Client: My target is the Vibrio type III secretion chaperone YscW: MKKPLWSGLIFLVALSGCSQSISNSDFSKKSQAQVYGWISIDDYFSPVATRVEVDMCQVINNQCLTSAAQEYKGIQLPIQYSFLISPLQAGDGSMKIRARLLDKGNVVAQSLVEYHFEPGEMRVDIVLSSVKN

My starting antibody Fv is: VH: EVQLQQSGAELVKPGASVKISCKASGYTFTTYHMNWVKQSRGKSLEWIGYIKPRDDSTNYNQRFKGKATLTVDKSSSTAYIQLNSLTSEDSAVYYCARLEITGGIGLDYWGQGTSVTVSS VL: DIVMTQTTSSLSASLGDRVTISCRASQDINNRLNWYQQKPDGTVKLLLYYANNLQSGVPSRFSGSGSGTDYSLTISNLEPEDIATYYCQQYYSAPATFGGGTKLEIK

Computed backbone of the complex, before any changes:
Amino acid sequence: MKKPLWSGLIFLVALSGCSQSISNSDFSKKSQAQVYGWISIDDYFSPVATRVEVDMCQVINNQCLTSAAQEYKGIQLPIQYSFLISPLQAGDGSMKIRARLLDKGNVVAQSLVEYHFEPGEMRVDIVLSSVKN
Amino acid sequence: EVQLQQSGAELVKPGASVKISCKASGYTFTTYHMNWVKQSRGKSLEWIGYIKPRDDSTNYNQRFKGKATLTVDKSSSTAYIQLNSLTSEDSAVYYCARLEITGGIGLDYWGQGTSVTVSS
Amino acid sequence: DIVMTQTTSSLSASLGDRVTISCRASQDINNRLNWYQQKPDGTVKLLLYYANNLQSGVPSRFSGSGSGTDYSLTISNLEPEDIATYYCQQYYSAPATFGGGTKLEIK
């Protein structure tokens, strides 16, 4: 069986400014990337948490410059995630996926995974690690 | 090819201890958690616990605390379960099983099982 | 502990049949449920994970369904190698627990 095709609500967060245009959306559909997979924690049993945040970003000077983001509230890991990324959102193509598990606004587990933009589907599974105190 | 090869059957007397080995091959031993599962004759499966080979941390089913001790030898990619103070209730087949934590979580590969018989 | 109940302990069916095996949890387990197959020789394999996701290498005639407390494994077009005992297992909370198993025999 083929992997499930993600459809429905996709959050696309463009970088600020007016550089993106309507003409890019239709022309770039064949050059878009779908990045999807599971987010889990390094354990058999998941803690209950208030939300999971997932960002596609570039890391510059230890800052994540978000190109797309999703948020899942009131959930328990594992979960499935999906992004649809245009070439304009990817910059030079070097991206990272940041996933964070939050409890009462505090990050309690996270992971930062390398991703290089390439058109088509790519499965990237993410395993979160507890944040060291 | 992932394989979990367990040590052979054990016939032991009440009060003794036994140590079962589970040798892993075909994957990076330290990136998966090793679980142990008990199956008494004609009965369902019972989860004993797991050990994380990377740091030796364990998670035990409360029912088996004091009965079972889980260890690993990273240099030989081998996991062990030691069962202490054996009684007839401990007679069972014991499985090691690898926990996949990437994706949907599950015991994706199992050893062949080791029969332990406790008789007087 | 979460109790997993498979009320049918043994099931007999013919080759080519469609068979459904049920599993009930004592509380909502939010799809944290796996299905395992144990062959008569003792060999155990993961069939389905997260209620309805097919494990790699498992034939597509196996499928899972359900949510909350009620889950099912369906085998379509039953084949001789499907003679086995089938166990559901929850991993919602520690300790992980298994159902009592459903032994499938072919007439």

Where do they meet?

Consultant: At strand residues Trp38, Ser40, Ile41, Arg123 and Val127, and loop residues Asp42 through Ser46, Gln76 through Pro78, and Asp125. Target residues go unprefixed; H: and L: mark the heavy and light chains, each numbered sequentially. All structures and binding effects here are computed and await experimental confirmation.

Client: Does H:Asn35→Asp/H:Tyr50→Phe/H:Gly103→Lys make it stickier?

Consultant: No, it's predicted to be less sticky. H:Asp35 hydrogen-bonds to Tyr44 and H:Lys103 meets Trp38, but H:Phe50 lacks the hydroxyl that bonded to Asp43, and L:Gln89 loses its bond to Tyr44. The start remains the running best.

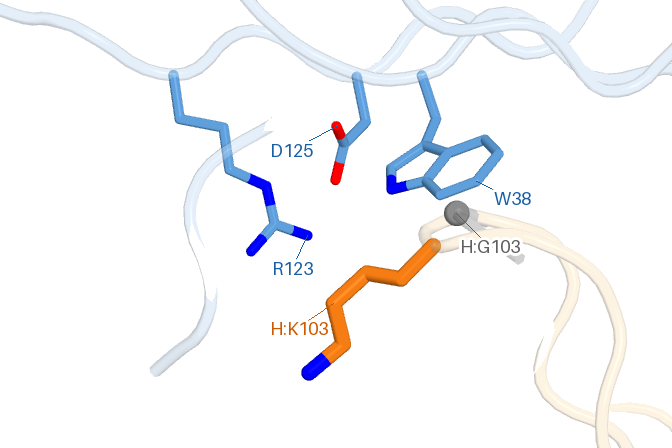
H:Gly103→Lys near Trp38, Arg123 and Asp125, with the old side chain gray, the new orange and target residues blue. Dashes in these pictures mark polar contacts in a single prediction; a bond that most other predictions lack is treated as absent in the text.

Client: I'm worried H:Leu99→Pro/L:Tyr92→Phe/L:Ala94→Val might wreck binding. Should I be?

Consultant: Yes, binding is predicted to worsen sharply. The originals touch Tyr44, Gln76 and Phe45, respectively, and the variant has no reliable placement. Proline might distort CDR-H3, though the cause isn't isolated.

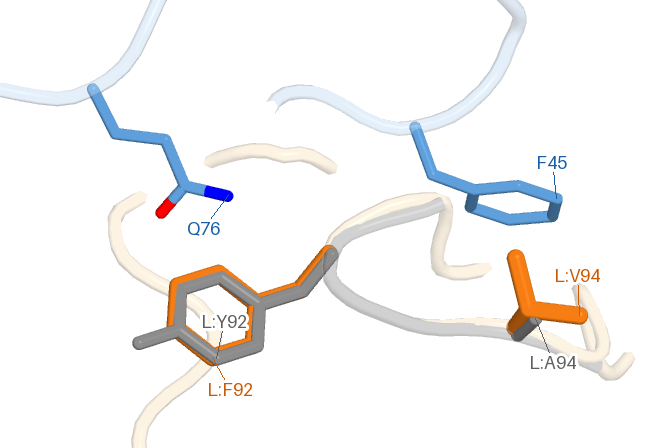
L:Tyr92→Phe/L:Ala94→Val overlaid on the earlier pose, with Phe45 and Gln76.

Client: Does H:Gly104→Glu/L:Asn53→Gly/L:Tyr91→Ser push affinity up or down?

Consultant: Far down, by prediction, and the binding geometry is uncertain. Serine removes a ring lying against Tyr44 and Pro78, while glutamate may crowd the space beside Trp38.

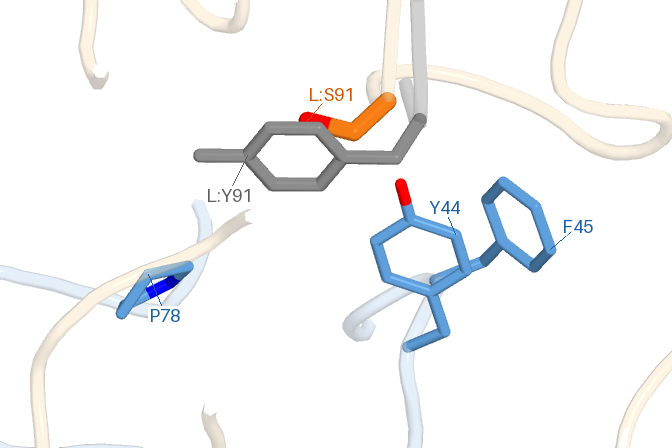
L:Tyr91→Ser with Tyr44, Phe45 and Pro78.

Client: Is L:Ser93→Asn/L:Ala94→Ser any stickier?

Consultant: No, about equally sticky in the prediction. L:Asn93 still only grazes Phe45, and L:Ser94 rests against it as alanine does. Small polar changes seem tolerated here, but we keep the start.

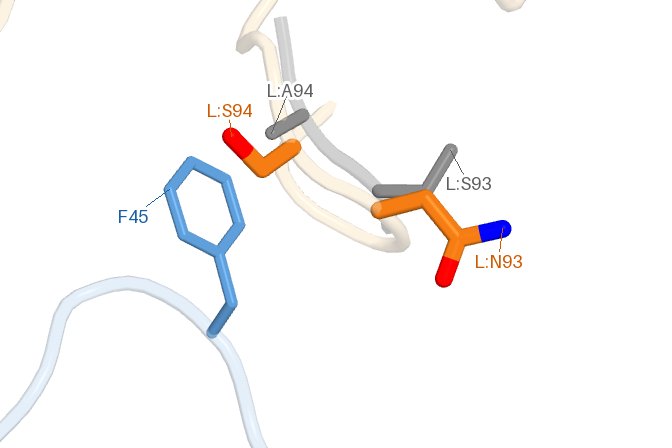
L:Ser93→Asn/L:Ala94→Ser beside Phe45.

Client: Should I worry about L:Tyr92→Gly?

Consultant: No, it's predicted to enhance binding. The ring's contact with Gln76 gives way to a hydrogen bond from glycine's backbone, although L:Tyr49 loses touch with Trp38. Glycine's flexibility may let CDR-L3 settle against Gln76. This becomes the running best.

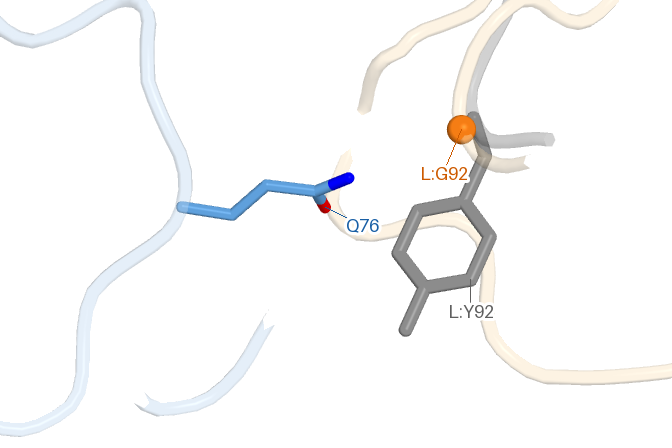
L:Tyr92→Gly beside Gln76.

Client: What's your opinion on H:Leu107→Phe, up or down?

Consultant: Predicted affinity goes down. Both side chains touch Tyr44; L:Tyr49 regains Trp38, while H:Thr102 loses Asp125. The larger ring may shift CDR-H3, though the contacts don't settle it. Leucine stays.

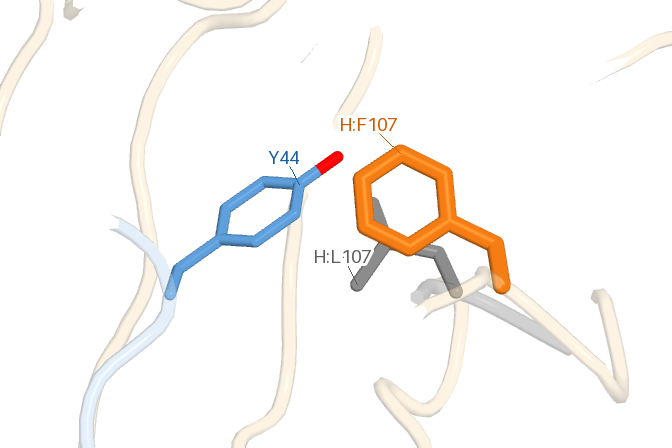
H:Leu107→Phe beside Tyr44.

Client: Does H:Thr102→Ile/L:Tyr50→Lys make the binder stickier?

Consultant: Yes, it's predicted to be stickier. H:Ile102 keeps threonine's contacts with Trp38 and Asp125 and adds Val127, which H:Ile101 now reaches too. L:Lys50 touches Pro78 where tyrosine touched Trp38. Extra nonpolar surface plausibly suits Val127, but the credit can't be divided. Both substitutions join the running best.

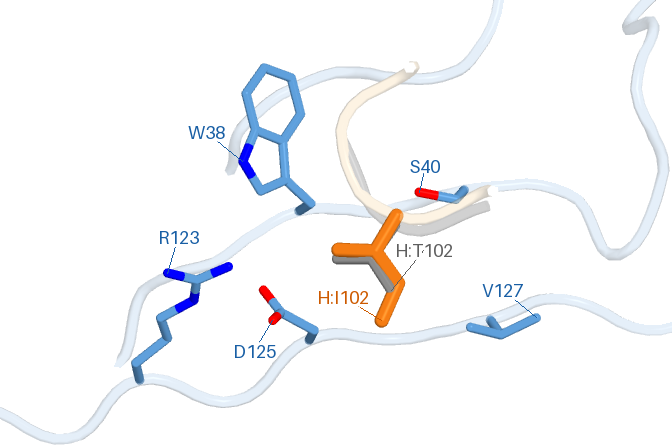
H:Thr102→Ile among Trp38, Ser40, Arg123, Asp125 and Val127.

Client: Might L:Tyr91→Asp damage binding?

Consultant: Yes, binding is predicted to worsen. Aspartate hydrogen-bonds to Tyr44 but gives up Phe45, and L:Arg32 loses its bond to Pro78's backbone. One new bond probably can't repay losing a ring and putting charge among aromatics.

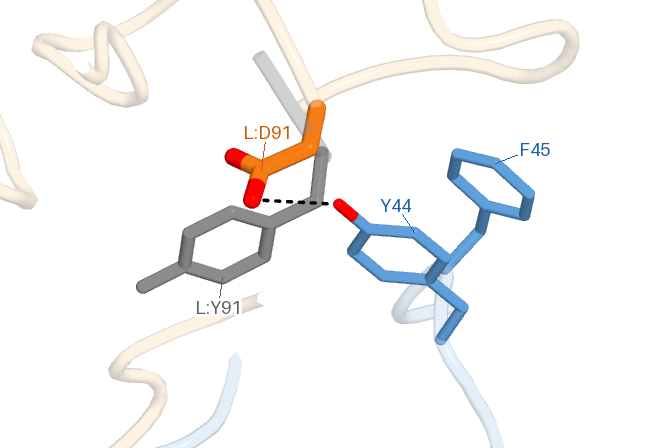
L:Tyr91→Asp with Tyr44 and Phe45.

Client: Which way does H:Ile101→Val/L:Lys50→Tyr/L:Asn53→His move affinity?

Consultant: Up, in the model. H:Val101 keeps Asp42 and Val127, adds Ile41 and Asp43, and bonds through its backbone to Ser40; perhaps the shorter side chain seats the loop closer. The restored L:Tyr50 spans Trp38 and Pro78, and L:His53 meets Trp38 where asparagine had no lasting contact. Despite losses, including H:Lys52's salt bridge to Asp42, all three carry forward.

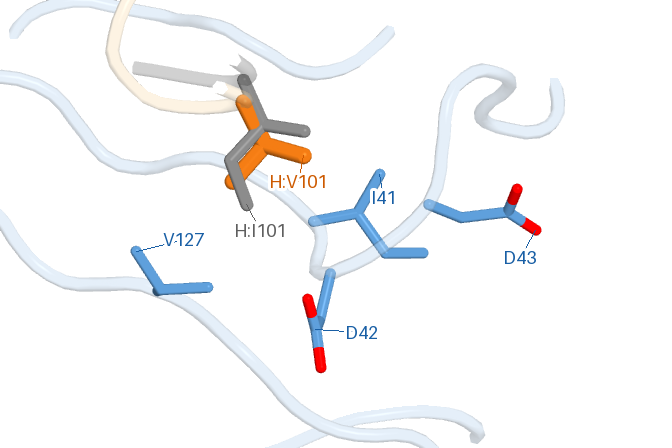
H:Ile101→Val with Ile41, Asp42, Asp43 and Val127.

Client: Does H:Val101→Ile/H:Gly103→Ala/L:Tyr91→Asn add stickiness?

Consultant: No, it's predicted to be far less sticky. H:Ala103 touches Trp38 and L:Asn91 still meets Tyr44, but H:Ile101 drops Ile41 and Asp43. Both altered heavy-chain positions lose their backbone bonds to Ser40, and L:Gly92 loses its bond to Gln76. Added bulk may lift CDR-H3 off the strand.

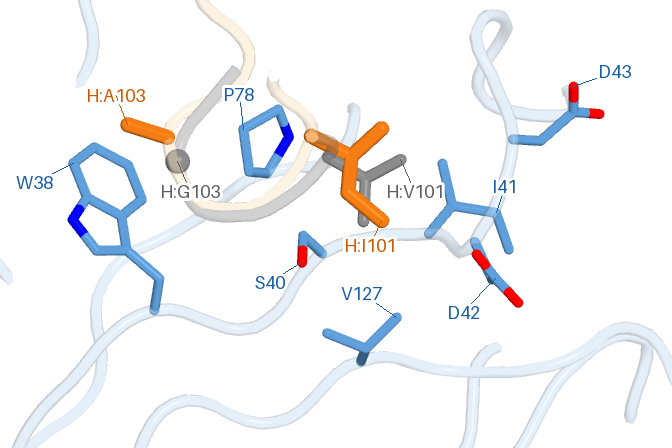
H:Val101→Ile/H:Gly103→Ala near Trp38, Ser40, Ile41, Asp42, Asp43 and Val127.

Client: Is H:Tyr50→Lys cause for worry?

Consultant: No, it seems to leave predicted binding alone. Lysine replaces the hydrogen bond to Asp43 with a salt bridge and still touches Tyr44. Nearby, H:Lys52 trades its bond to Asp42's backbone for a salt bridge. The exchanges apparently balance, and tyrosine stays.

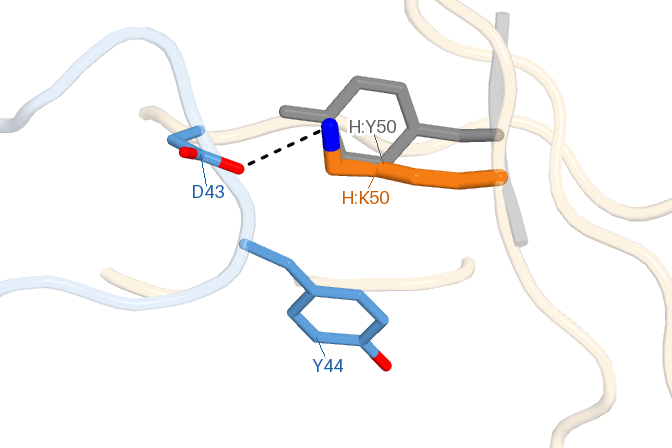
H:Tyr50→Lys with Asp43 and Tyr44.

Client: And H:Ile102→Leu/L:Tyr91→Glu/L:Ala94→Phe, up or down?

Consultant: Steeply down, the prediction says, with no dependable pose. Glutamate brings charge toward Tyr44, phenylalanine may crowd Phe45, and leucine reshapes the side chain covering Trp38 and Val127. Any could contribute.

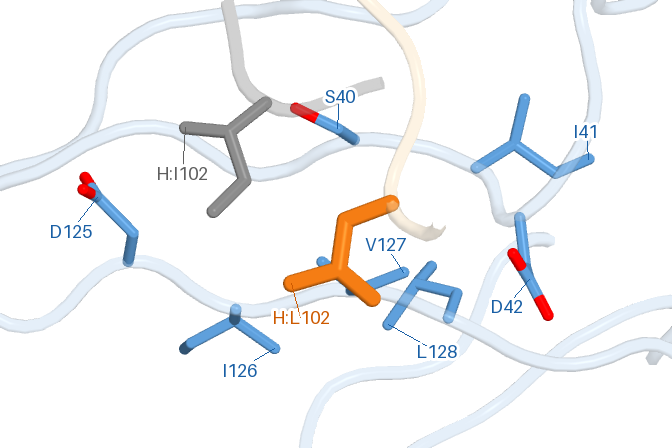
H:Ile102→Leu overlaid on the earlier pose, near Ser40, Asp125 and Val127.

Client: Would H:Lys52→Met/L:Tyr91→Phe be stickier?

Consultant: No, computed binding weakens. L:Phe91 keeps Tyr44 and adds Pro78, but methionine can't replace lysine's hydrogen bond to Asp42's backbone. H:His33 also loses its bond to Asp42, and H:Val101 slips off Ile41 and Asp42. I suspect the loosened hold on that acidic loop, though neither substitution is tested alone.

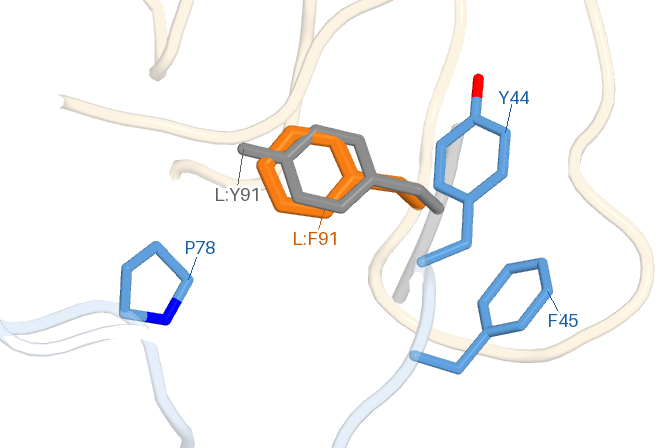
L:Tyr91→Phe with Tyr44, Phe45 and Pro78.

Client: I'm worried about H:Leu107→Tyr/L:Gln89→Leu/L:Tyr91→Arg. Should I be?

Consultant: Yes, binding is expected to worsen greatly. H:Tyr107 hydrogen-bonds to Tyr44 and L:Arg91 to its backbone, but L:Leu89 forfeits glutamine's bond there, and H:Trp47 and L:Ala96 lose Phe45. Rebuilding the pocket around Tyr44 seems to dislodge its aromatic neighbor.

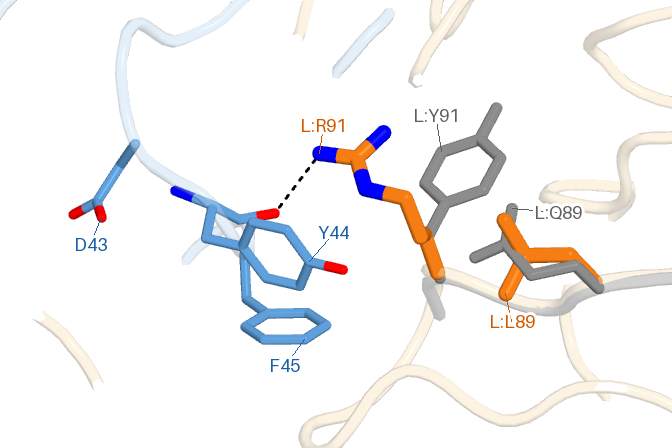
L:Gln89→Leu/L:Tyr91→Arg near Asp43, Tyr44 and Phe45, with the old binder overlaid on the new pose.

Client: Where does H:Leu99→Gly/H:Val101→Gly push affinity?

Consultant: Far down, as modelled, with no trustworthy arrangement. Glycines remove the side chains meeting Tyr44, Ile41 through Asp43, and Val127, probably leaving gaps and a floppier CDR-H3.

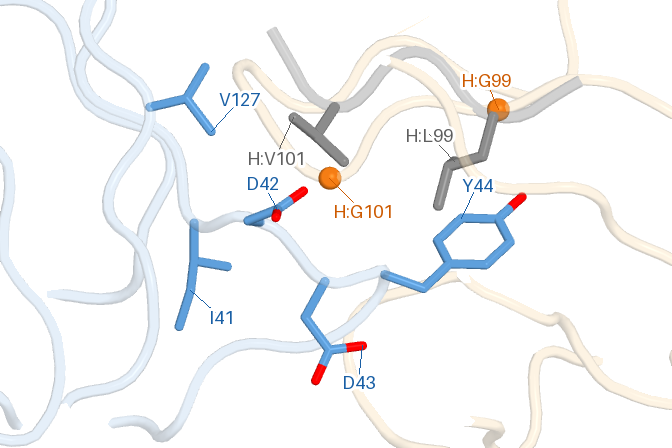
H:Leu99→Gly/H:Val101→Gly overlaid on the earlier pose, with Ile41 through Tyr44 and Val127.

Client: Does H:His33→Arg/H:Gly103→Thr/L:Ser93→Tyr make it stickier?

Consultant: No, much less sticky by prediction. Arginine turns histidine's hydrogen bond to Asp42 into salt bridges with Asp42 and Asp43, but H:Lys52 and H:Val101 lose hold of Asp42. H:Thr103 touches Trp38 and gives up glycine's backbone bond to Ser40, while L:Tyr93 still only skims Phe45. Complementary charge apparently can't rescue a disturbed fit.

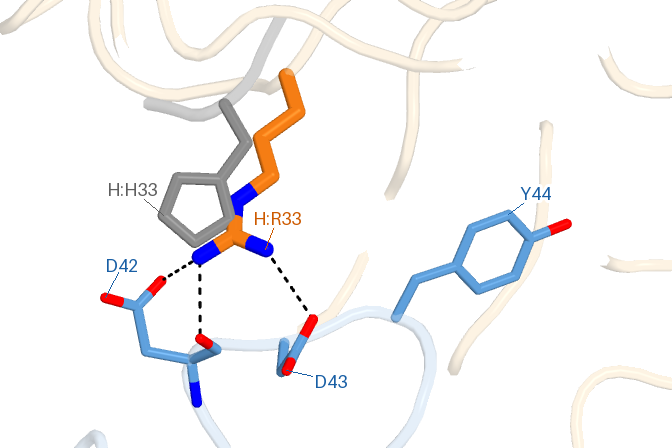
H:His33→Arg with Asp42, Asp43 and Tyr44.

Client: Which design comes out best overall?

Consultant: The one from step nine, carrying H:Ile101→Val/H:Thr102→Ile/L:Asn53→His/L:Tyr92→Gly. It is predicted to bind far better than the start, with a confidently modelled interface: VH: EVQLQQSGAELVKPGASVKISCKASGYTFTTYHMNWVKQSRGKSLEWIGYIKPRDDSTNYNQRFKGKATLTVDKSSSTAYIQLNSLTSEDSAVYYCARLEVIGGIGLDYWGQGTSVTVSS VL: DIVMTQTTSSLSASLGDRVTISCRASQDINNRLNWYQQKPDGTVKLLLYYANHLQSGVPSRFSGSGSGTDYSLTISNLEPEDIATYYCQQYGSAPATFGGGTKLEIK

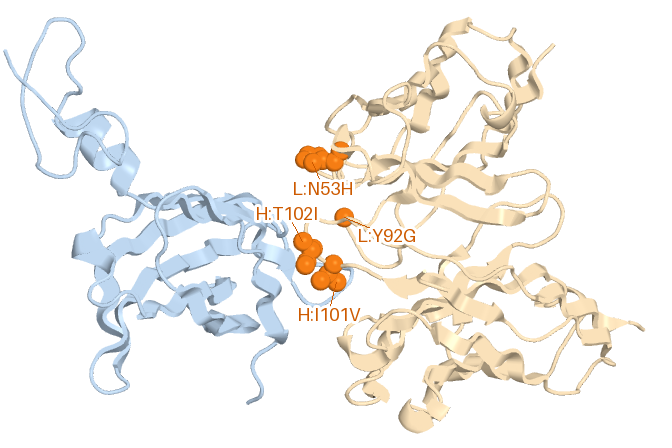
The final complex, target pale blue and binder pale orange, with side chains that differ from the start as orange spheres.

Client: So what does this target want?

Consultant: The predictions favor enclosing Tyr44 and Phe45 in a mostly nonpolar pocket of H:Trp47, H:Leu99, H:Leu107, L:Tyr91 and the small L:Ala94 and L:Ala96, with L:Gln89 supplying a hydrogen bond. Asp42 and Asp43 suit hydrogen-bond donors at H:His33, H:Lys52 and H:Tyr50, where lysine also serves.

Along the strands, they favor compact H:Val101 and H:Gly103 bonding through their backbones to Ser40, hydrophobic H:Ile102 over Val127, and the rings of L:Tyr50 and L:His53 against Trp38. The loop from Gln76 to Pro78 takes hydrogen bonds from L:Arg32, helped at Gln76 by L:Gly92's backbone.

They argue against replacing L:Tyr91, especially with charge, enlarging H:Leu107 or H:Gly103, and stripping CDR-H3's hydrophobic side chains, although much of that evidence comes from combined substitutions. An added hydrogen bond or salt bridge isn't enough when the surrounding fit suffers.